# Designing a nanobody against a polymerase beta nucleotidyltransferase domain

The target is a polymerase beta nucleotidyltransferase domain-containing protein from the Terrabacteria group.

Target sequence: MKNIETIALEVINEYPIKRAAFFGSAARGDMTATSDIDMLVEFLPDTRGILFFSLQIDLEEAFNRTVDLITFDALQHEAKEQFKKNVRQDVRIIYEREN

Starting nanobody, numbered sequentially along the chain: QVQLQESGGGLVQPGGSLRLSCAASGRVSSIRQASWFRQAPGKEREFVAVANLKFGYSFYADSVQGRFTVSRDDAKNTVYLQMNSLKPEDTAVYYCAIKLVGDGSPGTFYWGQGTQVTVSA

A model of the two together, with the target as the first chain:
């Protein structure tokens, strides 16, 4: 049975992603059978926003679970400081493009 | 079944404002995520905005950043798109798409049928 990192990478490789991470229970390794999968992504520059929606659908289908997808840019501009701290506390990078 | 109804479209002059609504009805749990898209004649459907209601963040297409805001009324299971400083380039049919809490079908979003926004002098 593939782990969640392998599943995520198979989907991400088909998208113009600069980097991707888990956060929350997926990053900590304490997910339950019904846990959502929480992810951060950064797209390459000039990427059309429709690809965010497409990526989310493809990830949910691949995981067979709800995926909460956030961009690193959205997190950076978030005004709710406790939310930002909670997310950043448990970030685990799973993909980062060198160029 | 869950049904979405967009409303609030119409004709407005450049610089004006409109507020679009996307109301969910039927056997509706809380809204987890709401997105707005638009499609002008002869063009591909493009992303406008998303609000993740579990974490309380939103983000917007560059073309609307600073002018459009997503908000919600939980008591009414309704999401809004406030559109300010409207430009002729904003003319399109606007669609909402939502994901509900507790929906066990991965990859499933509910779509509305669209509401026309026309910005012209």
């Amino acid at each position: 049975m593939k782990n969640i990192e392998t599943i995520a990478l198979e989907v991400i490789n088909e998208y113009p992603i600069k980097r991707a991470a888990f956060f929350g229970s997926a990053a900590r390794g304490d997910m339950t059978a019904t846990s959502d999968i929480d992810m951060l992504v950064e797209f390459l520059p000039d990427t059309r926003g429709i690809l965010f929606f497409s990526l989310q659908i493809d990830l949910e289908e691949a995981f067979n679970r709800t995926v909460d997808l956030i961009t690193f840019d959205a997190l950076q501009h978030e005004a709710k400081e406790q939310f930002k701290k909670n997310v950043r506390q448990d970030v685990r990078i799973i993909y980062e493009r060198e160029n | 079944q869950v049904q979405l109804q967009e409303s609030g479209g119409g004709l407005v002059q450049p610089g004006g404002s409109l507020r679009l609504s996307c109301a969910a009805s039927g056997r509706v749990s809380s809204i987890r995520q709401a997105s707005w898209f638009r499609q002008a004649p002869g063009k591909e459907r493009e992303f406008v905005a998303v609000a993740n209601l579990k974490f309380g963040y939103s983000f917007y297409a560059d073309s609307v950043q600073g002018r459009f805001t997503v908000s919600r009324d939980d008591a009414k299971n309704t999401v809004y798109l406030q559109m300010n400083s409207l430009k002729p380039e904003d003319t399109a049919v606007y669609y909402c798409a939502i994901k509900l809490v507790g929906d066990g079908s991965p990859g499933t979003f509910y779509w509305g049928q669209g509401t026309q926004v026309t910005v012209s002098a």

Every structure and binding effect here is a prediction model's informed guess, and none has been measured.

## The CDR loops and the target's acidic residues

Q: What does F55Y+F109M, in the binder's CDR2 and CDR3, do?

A: Predicted binding is essentially unchanged, so the starting design remains the current lead. Tyr55 keeps the phenylalanine's contacts with target Phe23, Asp68, Ile70 and Phe83 and adds a hydrogen bond to Asp38. Met109 still meets target Phe53 but loses Ile57, so a gain and a loss may cancel.

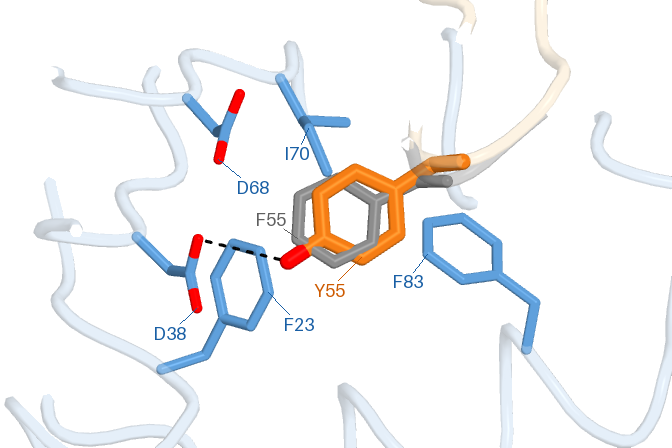
F55Y beside target Phe23, Asp38, Asp68, Ile70 and Phe83, with old side chains gray, new ones orange and target residues blue. Throughout, dashed lines are the polar contacts of just the one model drawn; the text follows the consensus of the predictions, so the two can differ.

Q: How does K54R+K99L, in the same loops, fare?

A: It is computed to be unfavorable. In the current lead, Lys54 forms salt bridges with target Asp36, Asp38 and Asp68, and Lys99 with Glu60. Arginine keeps the charge and leucine removes it, but the model cannot place this mutant reliably, leaving the cause open.

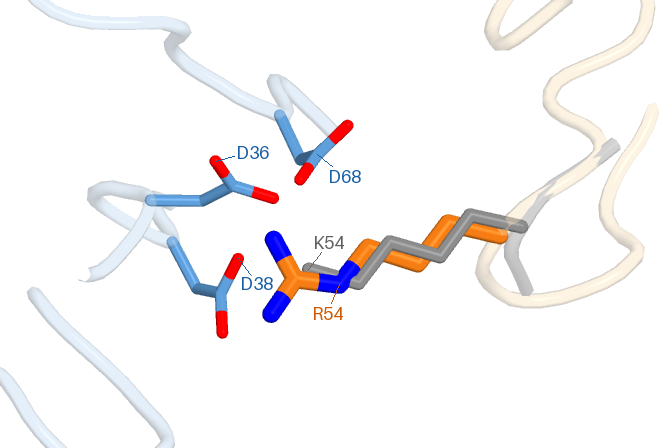
K54R, overlaid on the earlier pose, near target Asp36, Asp38 and Asp68.

Q: What if the pair is K54R+F109W?

A: Computed binding goes down, with no dependable pose. Both side chains grow, one facing the target's aspartates and the other its Phe53 and Ile57. Crowding is conceivable, but neither substitution is tested alone.

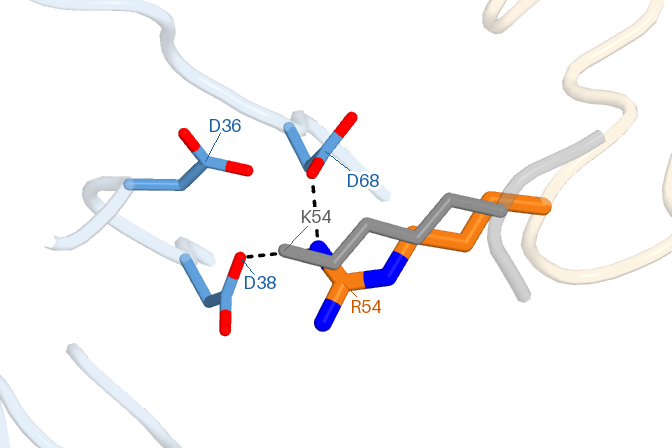
K54R with target Asp36, Asp38 and Asp68.

Q: What comes of Q33E+K99E, in CDR1 and CDR3?

A: The mutant is less likely to bind, by the model, and its placement is uncertain. Gln33 had hydrogen-bonded to target Gln56, and Lys99 had paired with Glu60. Adding negative charges near that glutamate plausibly causes repulsion.

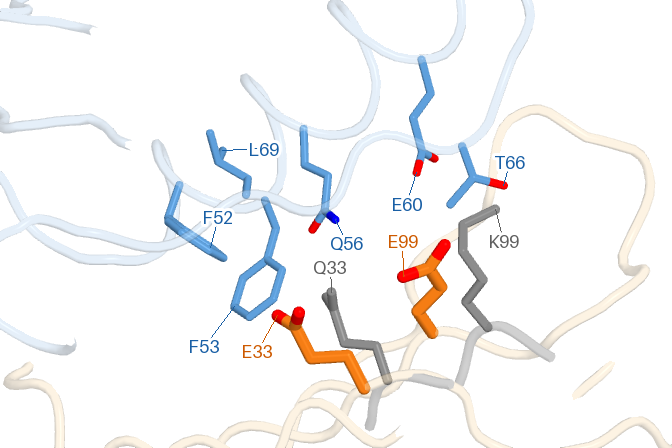
Q33E+K99E amid target Phe53, Gln56, Glu60 and Thr66.

Q: How does CDR3 respond to K99H+F109Y?

A: Predicted binding is reduced, and no clear pose emerges. Histidine, short and mostly neutral, is unlikely to keep the salt bridge to target Glu60, while tyrosine brings a hydroxyl toward nonpolar Phe53 and Ile57. Either could matter.

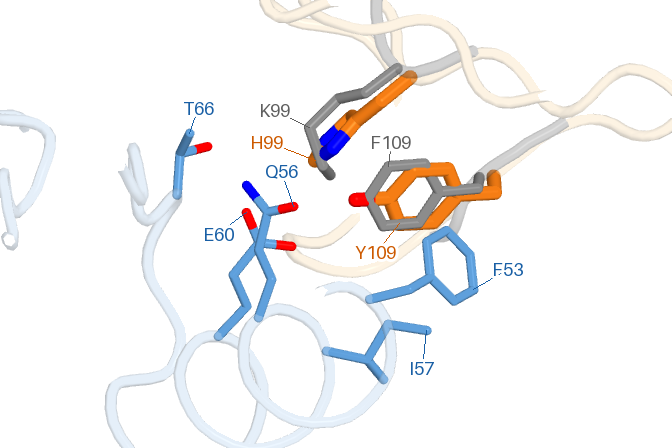
K99H+F109Y near target Phe53, Ile57 and Glu60.

## CDR2 and its neighboring loops

Q: What happens with N52Y+G56A in CDR2?

A: Computed binding holds level, and the current lead stays. Asn52 only grazes target Asp68, whereas Tyr52 rests against Leu69 and hydrogen-bonds to its backbone. Ala56, like the glycine, just brushes target Glu78 and Lys80. The contacts do not explain why the new bond brings no gain.

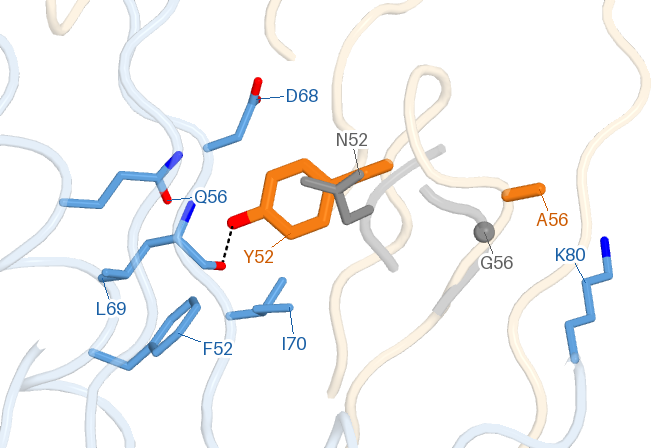
N52Y+G56A near target Asp68, Leu69 and Lys80.

Q: And with F55L+G56I, also in CDR2?

A: Predicted binding is again about the same, so neither substitution is kept. Leu55 retains target Asp68 and Phe83 but loses Phe23 and Ile70, while Ile56 now leans on Lys80. Binder Lys54 also loses its salt bridge to Asp38. The added contact may offset these losses.

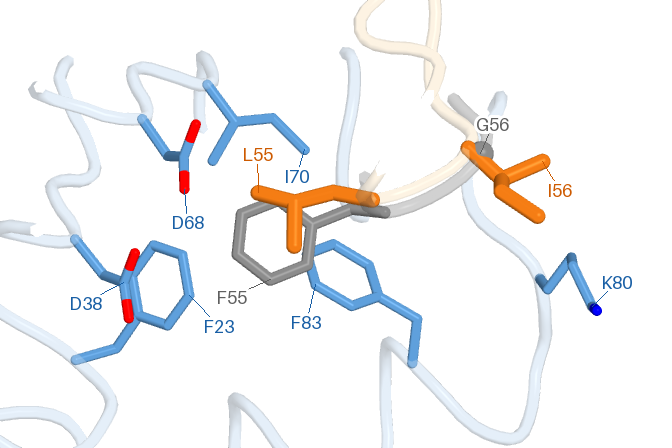
F55L+G56I among target Phe23, Asp68, Ile70, Lys80 and Phe83.

Q: What is the effect of R32G+F109V, in CDR1 and CDR3?

A: The modelled interface deteriorates, and the pose becomes unreliable. Arg32 had bridged to target Asp36 and Asp68 and lain against Thr66, which a glycine cannot replicate. Valine also offers target Phe53 and Ile57 less surface than phenylalanine does.

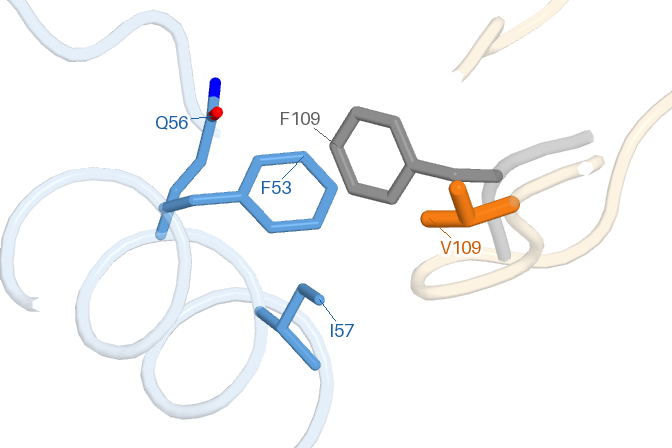
F109V facing target Phe53, Gln56 and Ile57.

Q: Where does S35K+Y57F+F59M, spanning CDR1 and CDR2, lead?

A: Computed binding goes down, without a trustworthy pose. Phe57 lacks the hydroxyl that presumably makes Tyr57's hydrogen bond to the backbone of target Leu69. Methionine replaces a ring lying against target Phe52, Thr71 and Ala74, and lysine puts a charge where Ser35 skims Phe53. Their effects cannot be separated.

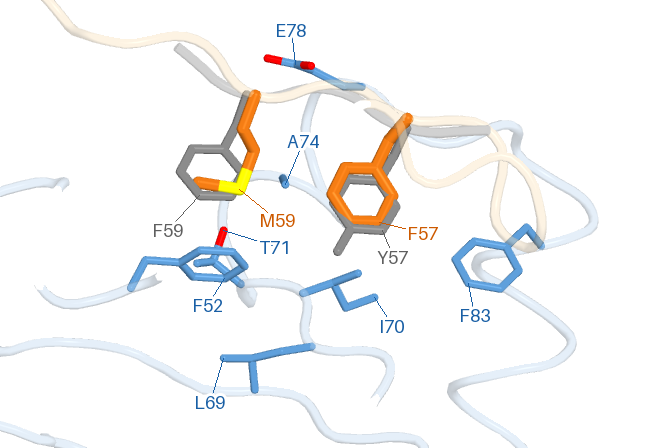
Y57F+F59M near target Phe52, Leu69, Ile70, Thr71 and Ala74.

Q: What does K54R+F55L do to CDR2?

A: Predicted binding is improved, and this mutant becomes the current lead. Arg54 bridges to target Asp38 and Asp68, giving up Asp36. Leu55 fits against Asp68, Ile70 and Phe83, giving up Phe23. Neither substitution helped with its earlier partners, so perhaps the smaller leucine makes room for arginine's broad charged tip.

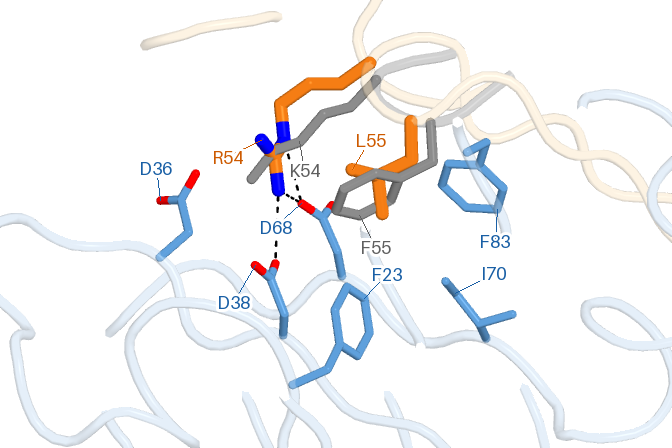
K54R+F55L with target Phe23, Asp36, Asp38, Asp68, Ile70 and Phe83.

## CDR1 and the aspartate cluster

Q: What follows from Q33H+R54K, in CDR1 and CDR2?

A: Predicted binding is sharply reduced, and the model settles on no pose. Histidine may be unable to copy Gln33's hydrogen bond to target Gln56, and lysine alters the pairing with Asp38 and Asp68. Lys54 with Leu55 was tolerated earlier, which casts some suspicion on His33.

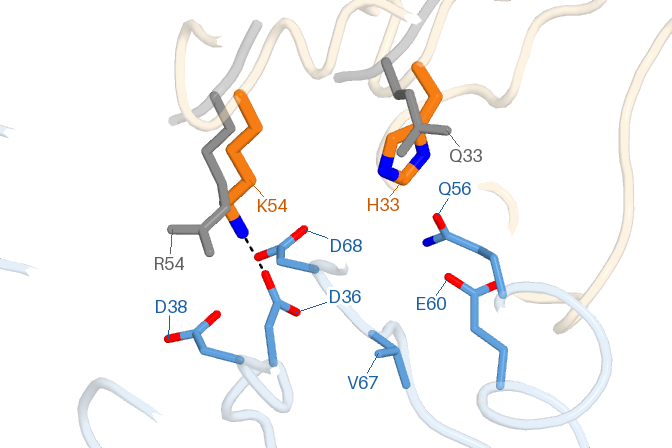
Q33H+R54K near target Asp36, Asp38, Gln56 and Asp68.

Q: How does R32Y+R54G+G107V, touching every CDR, turn out?

A: It is computed to be strongly unfavorable, with no credible placement. Both arginines that paired with target Asp36, Asp38 and Asp68 are gone, probably leaving those charges without partners. Valine may also strain CDR3, where the backbone of Gly107 had hydrogen-bonded to target Glu60.

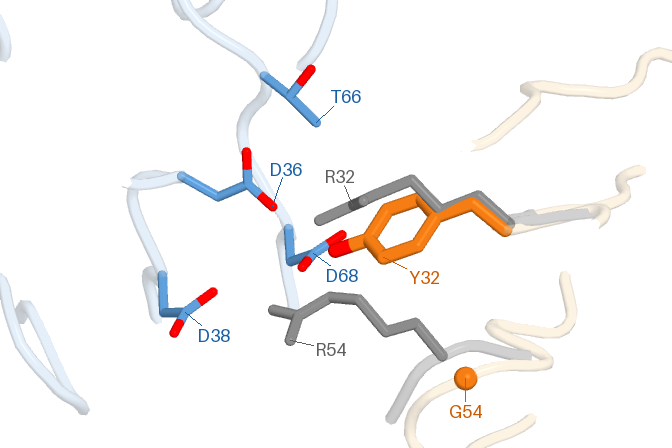
R32Y+R54G, overlaid on the earlier pose, by target Asp36, Asp38, Thr66 and Asp68.

Q: What about R32W+P106G, in CDR1 and CDR3?

A: Computed binding falls steeply, and the pose is unresolved. Tryptophan has bulk but no charge to offer target Asp36 and Asp68. Glycine removes the proline ring that sat against target Glu60, Asn64 and Arg65, and may loosen the loop.

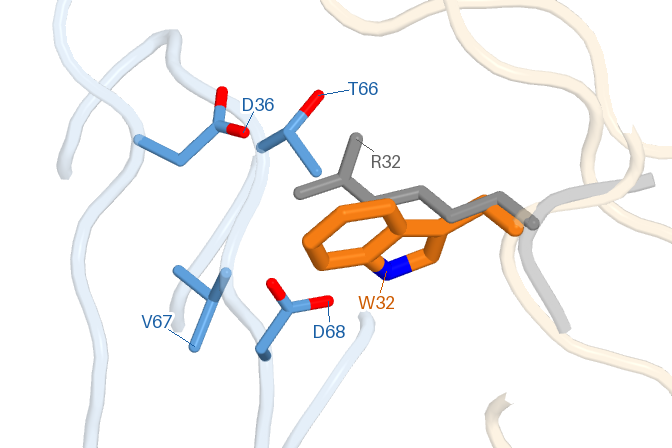
R32W, overlaid on the earlier pose, beside target Asp36, Thr66 and Asp68.

Q: How does S35I+R54V, in CDR1 and CDR2, compare?

A: The mutant is far less likely to bind, by the model, which cannot position it with confidence. Valine cannot replace the salt bridges from Arg54 to target Asp38 and Asp68. Isoleucine might suit target Phe53 chemically, but could crowd the space that little Ser35 occupies.

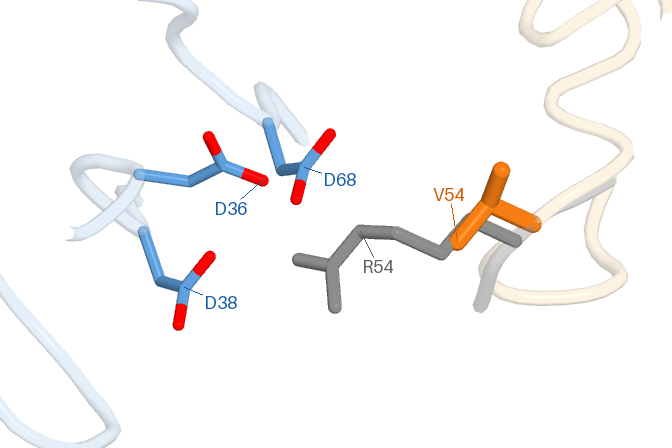
R54V opposite target Asp36, Asp38 and Asp68.

Q: What does S35K+R54K+G107V do across the CDRs?

A: The modelled interface deteriorates severely, leaving no reliable pose. Position 54 stays positive for the target's aspartates, but Lys35 brings charge near Phe53 and Val107 adds bulk near Glu60. Each substitution has already appeared in an unfavorable mutant, always in company, so none can be singled out.

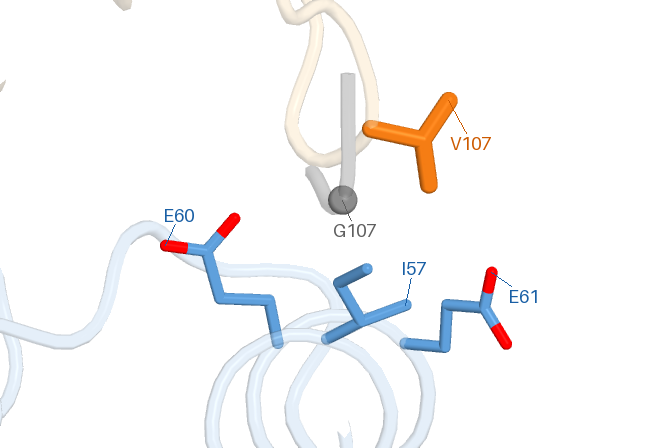
G107V, overlaid on the earlier pose, near target Ile57, Glu60 and Glu61.

## CDR3 and the target's helical face

Q: What is the result of P106A+F109T in CDR3?

A: Predicted binding is reduced. Ala106 keeps target Asn64 but loses Glu60 and Arg65, and Thr109 scarcely reaches Phe53, which the phenylalanine had pressed against. The backbone hydrogen bond from binder Gly107 to Glu60 also disappears. The smaller side chains appear to leave this face poorly covered.

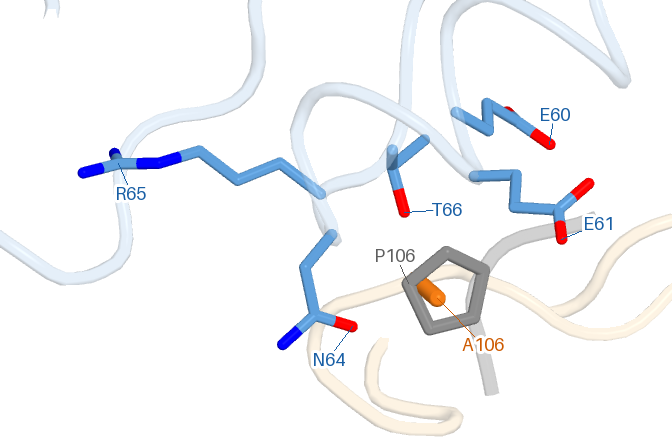
P106A beside target Glu60, Asn64 and Arg65.

Q: How does L53W+K99L+F109W, in CDR2 and CDR3, fare?

A: The modelled interface improves, making this the current lead. Trp109 covers target Phe53 and Ile57 and hydrogen-bonds to Glu60, while Leu99 gives up the salt bridge and only skims Gln56, Glu60 and Thr66. Binder position 53 makes no lasting contact before or after.

Nearby, Gly107 switches its backbone bond from target Glu60 to Thr66, Ala97 meets target Phe53, and Arg54 settles against Asp68. Arg32 loses touch with Thr66, and Pro106 with Glu60. K99L and F109W each appeared in an unfavorable mutant, so they may need each other, with tryptophan taking over as Glu60's partner. Trp53 or the altered CDR2 could also contribute.

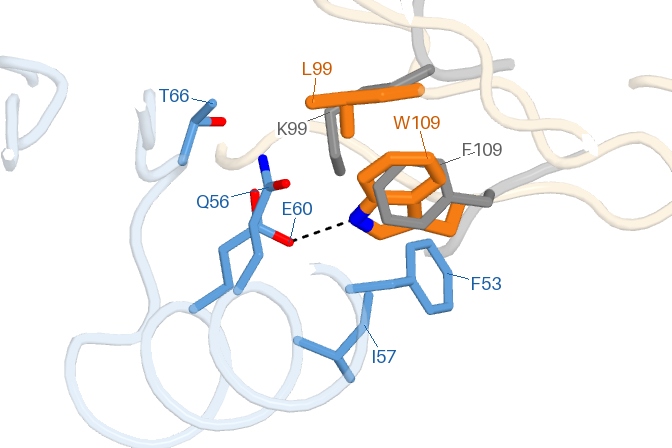
K99L+F109W among target Phe53, Gln56, Ile57, Glu60 and Thr66.

## Around the CDR1 and CDR2 contacts

Q: What comes of F59T+G104D, in CDR2 and CDR3?

A: Computed binding goes up, and both substitutions pass into the current lead. Phe59 had rested on target Phe52 and Ala74, whereas Thr59 only brushes Ala74 and Glu78. Gly104 had grazed target Thr34, and Asp104 has no persistent contact. The contacts do not account for this gain.

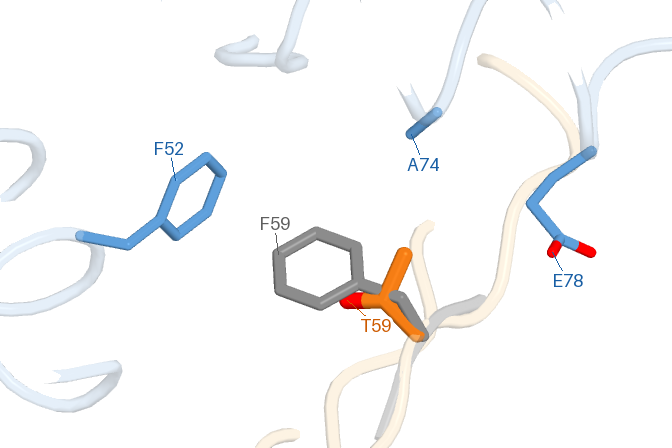
F59T near target Phe52, Ala74 and Glu78.

Q: What does Q33M+N52E, in CDR1 and CDR2, do?

A: Predicted binding drops greatly, and no pose is convincing. In the current lead, Gln33 hydrogen-bonds to target Gln56 and Asn52 to Asp68. Methionine is a poor hydrogen-bond partner and glutamate would probably repel the aspartate, so both may contribute.

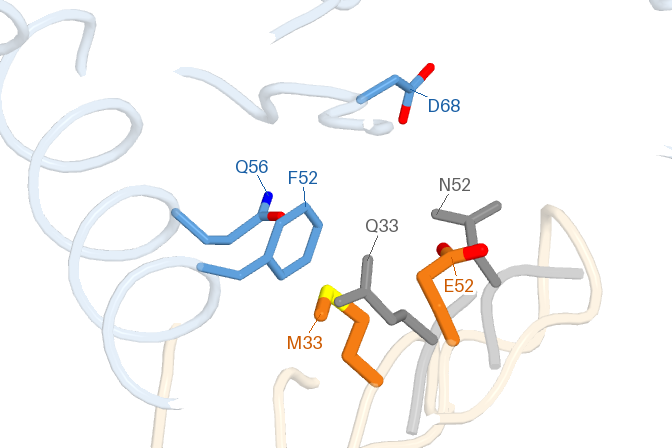
Q33M+N52E with target Phe52, Gln56 and Asp68.

## The whole interface

The best design overall carries L53W+K54R+F55L+F59T+K99L+G104D+F109W. It has a confidently modelled interface and is predicted to bind far better than the starting nanobody.

Final sequence: QVQLQESGGGLVQPGGSLRLSCAASGRVSSIRQASWFRQAPGKEREFVAVANWRLGYSTYADSVQGRFTVSRDDAKNTVYLQMNSLKPEDTAVYYCAILLVGDDSPGTWYWGQGTQVTVSA

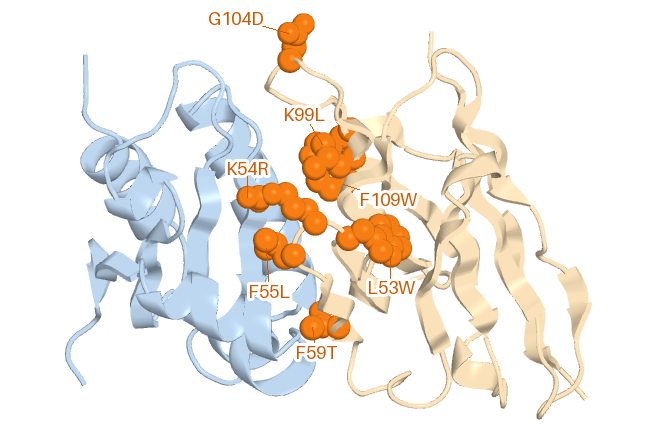
The final complex, with the target pale blue, the binder pale orange and the side chains that differ from the start as orange spheres.

## What this target wants from a binder

The predictions favor positive side chains facing target Asp36, Asp38 and Asp68, supplied by binder Arg32 and Arg54. Next to them, they favor Leu55 against target Phe23, Ile70 and Phe83, and Tyr57 bonded to the Leu69 backbone. Neutral amides at binder positions 33 and 52 provide hydrogen bonds to target Gln56 and Asp68.

On the helical face, the model favors a large aromatic residue at 109, best seen as tryptophan alongside Leu99, reaching target Phe53, Ile57 and Glu60. Binder Pro106 lies against target Asn64 and Arg65, while Ser105 and Gly107 hydrogen-bond to Thr66. The framework, never varied here, covers target Ile50 and Phe53 with Phe37, Phe47 and Trp111, and pairs Glu44 with target Arg48.

The predictions disfavor mutants that remove the charge at 32 or 54, replace Gln33, place acids near target Glu60 or Asp68, enlarge Ser35 or Gly107, or shrink Pro106 or cut position 109 to valine or threonine. All these substitutions came in combinations, so each warning is tentative, and a side chain that is unfavorable with one partner can be favorable with another.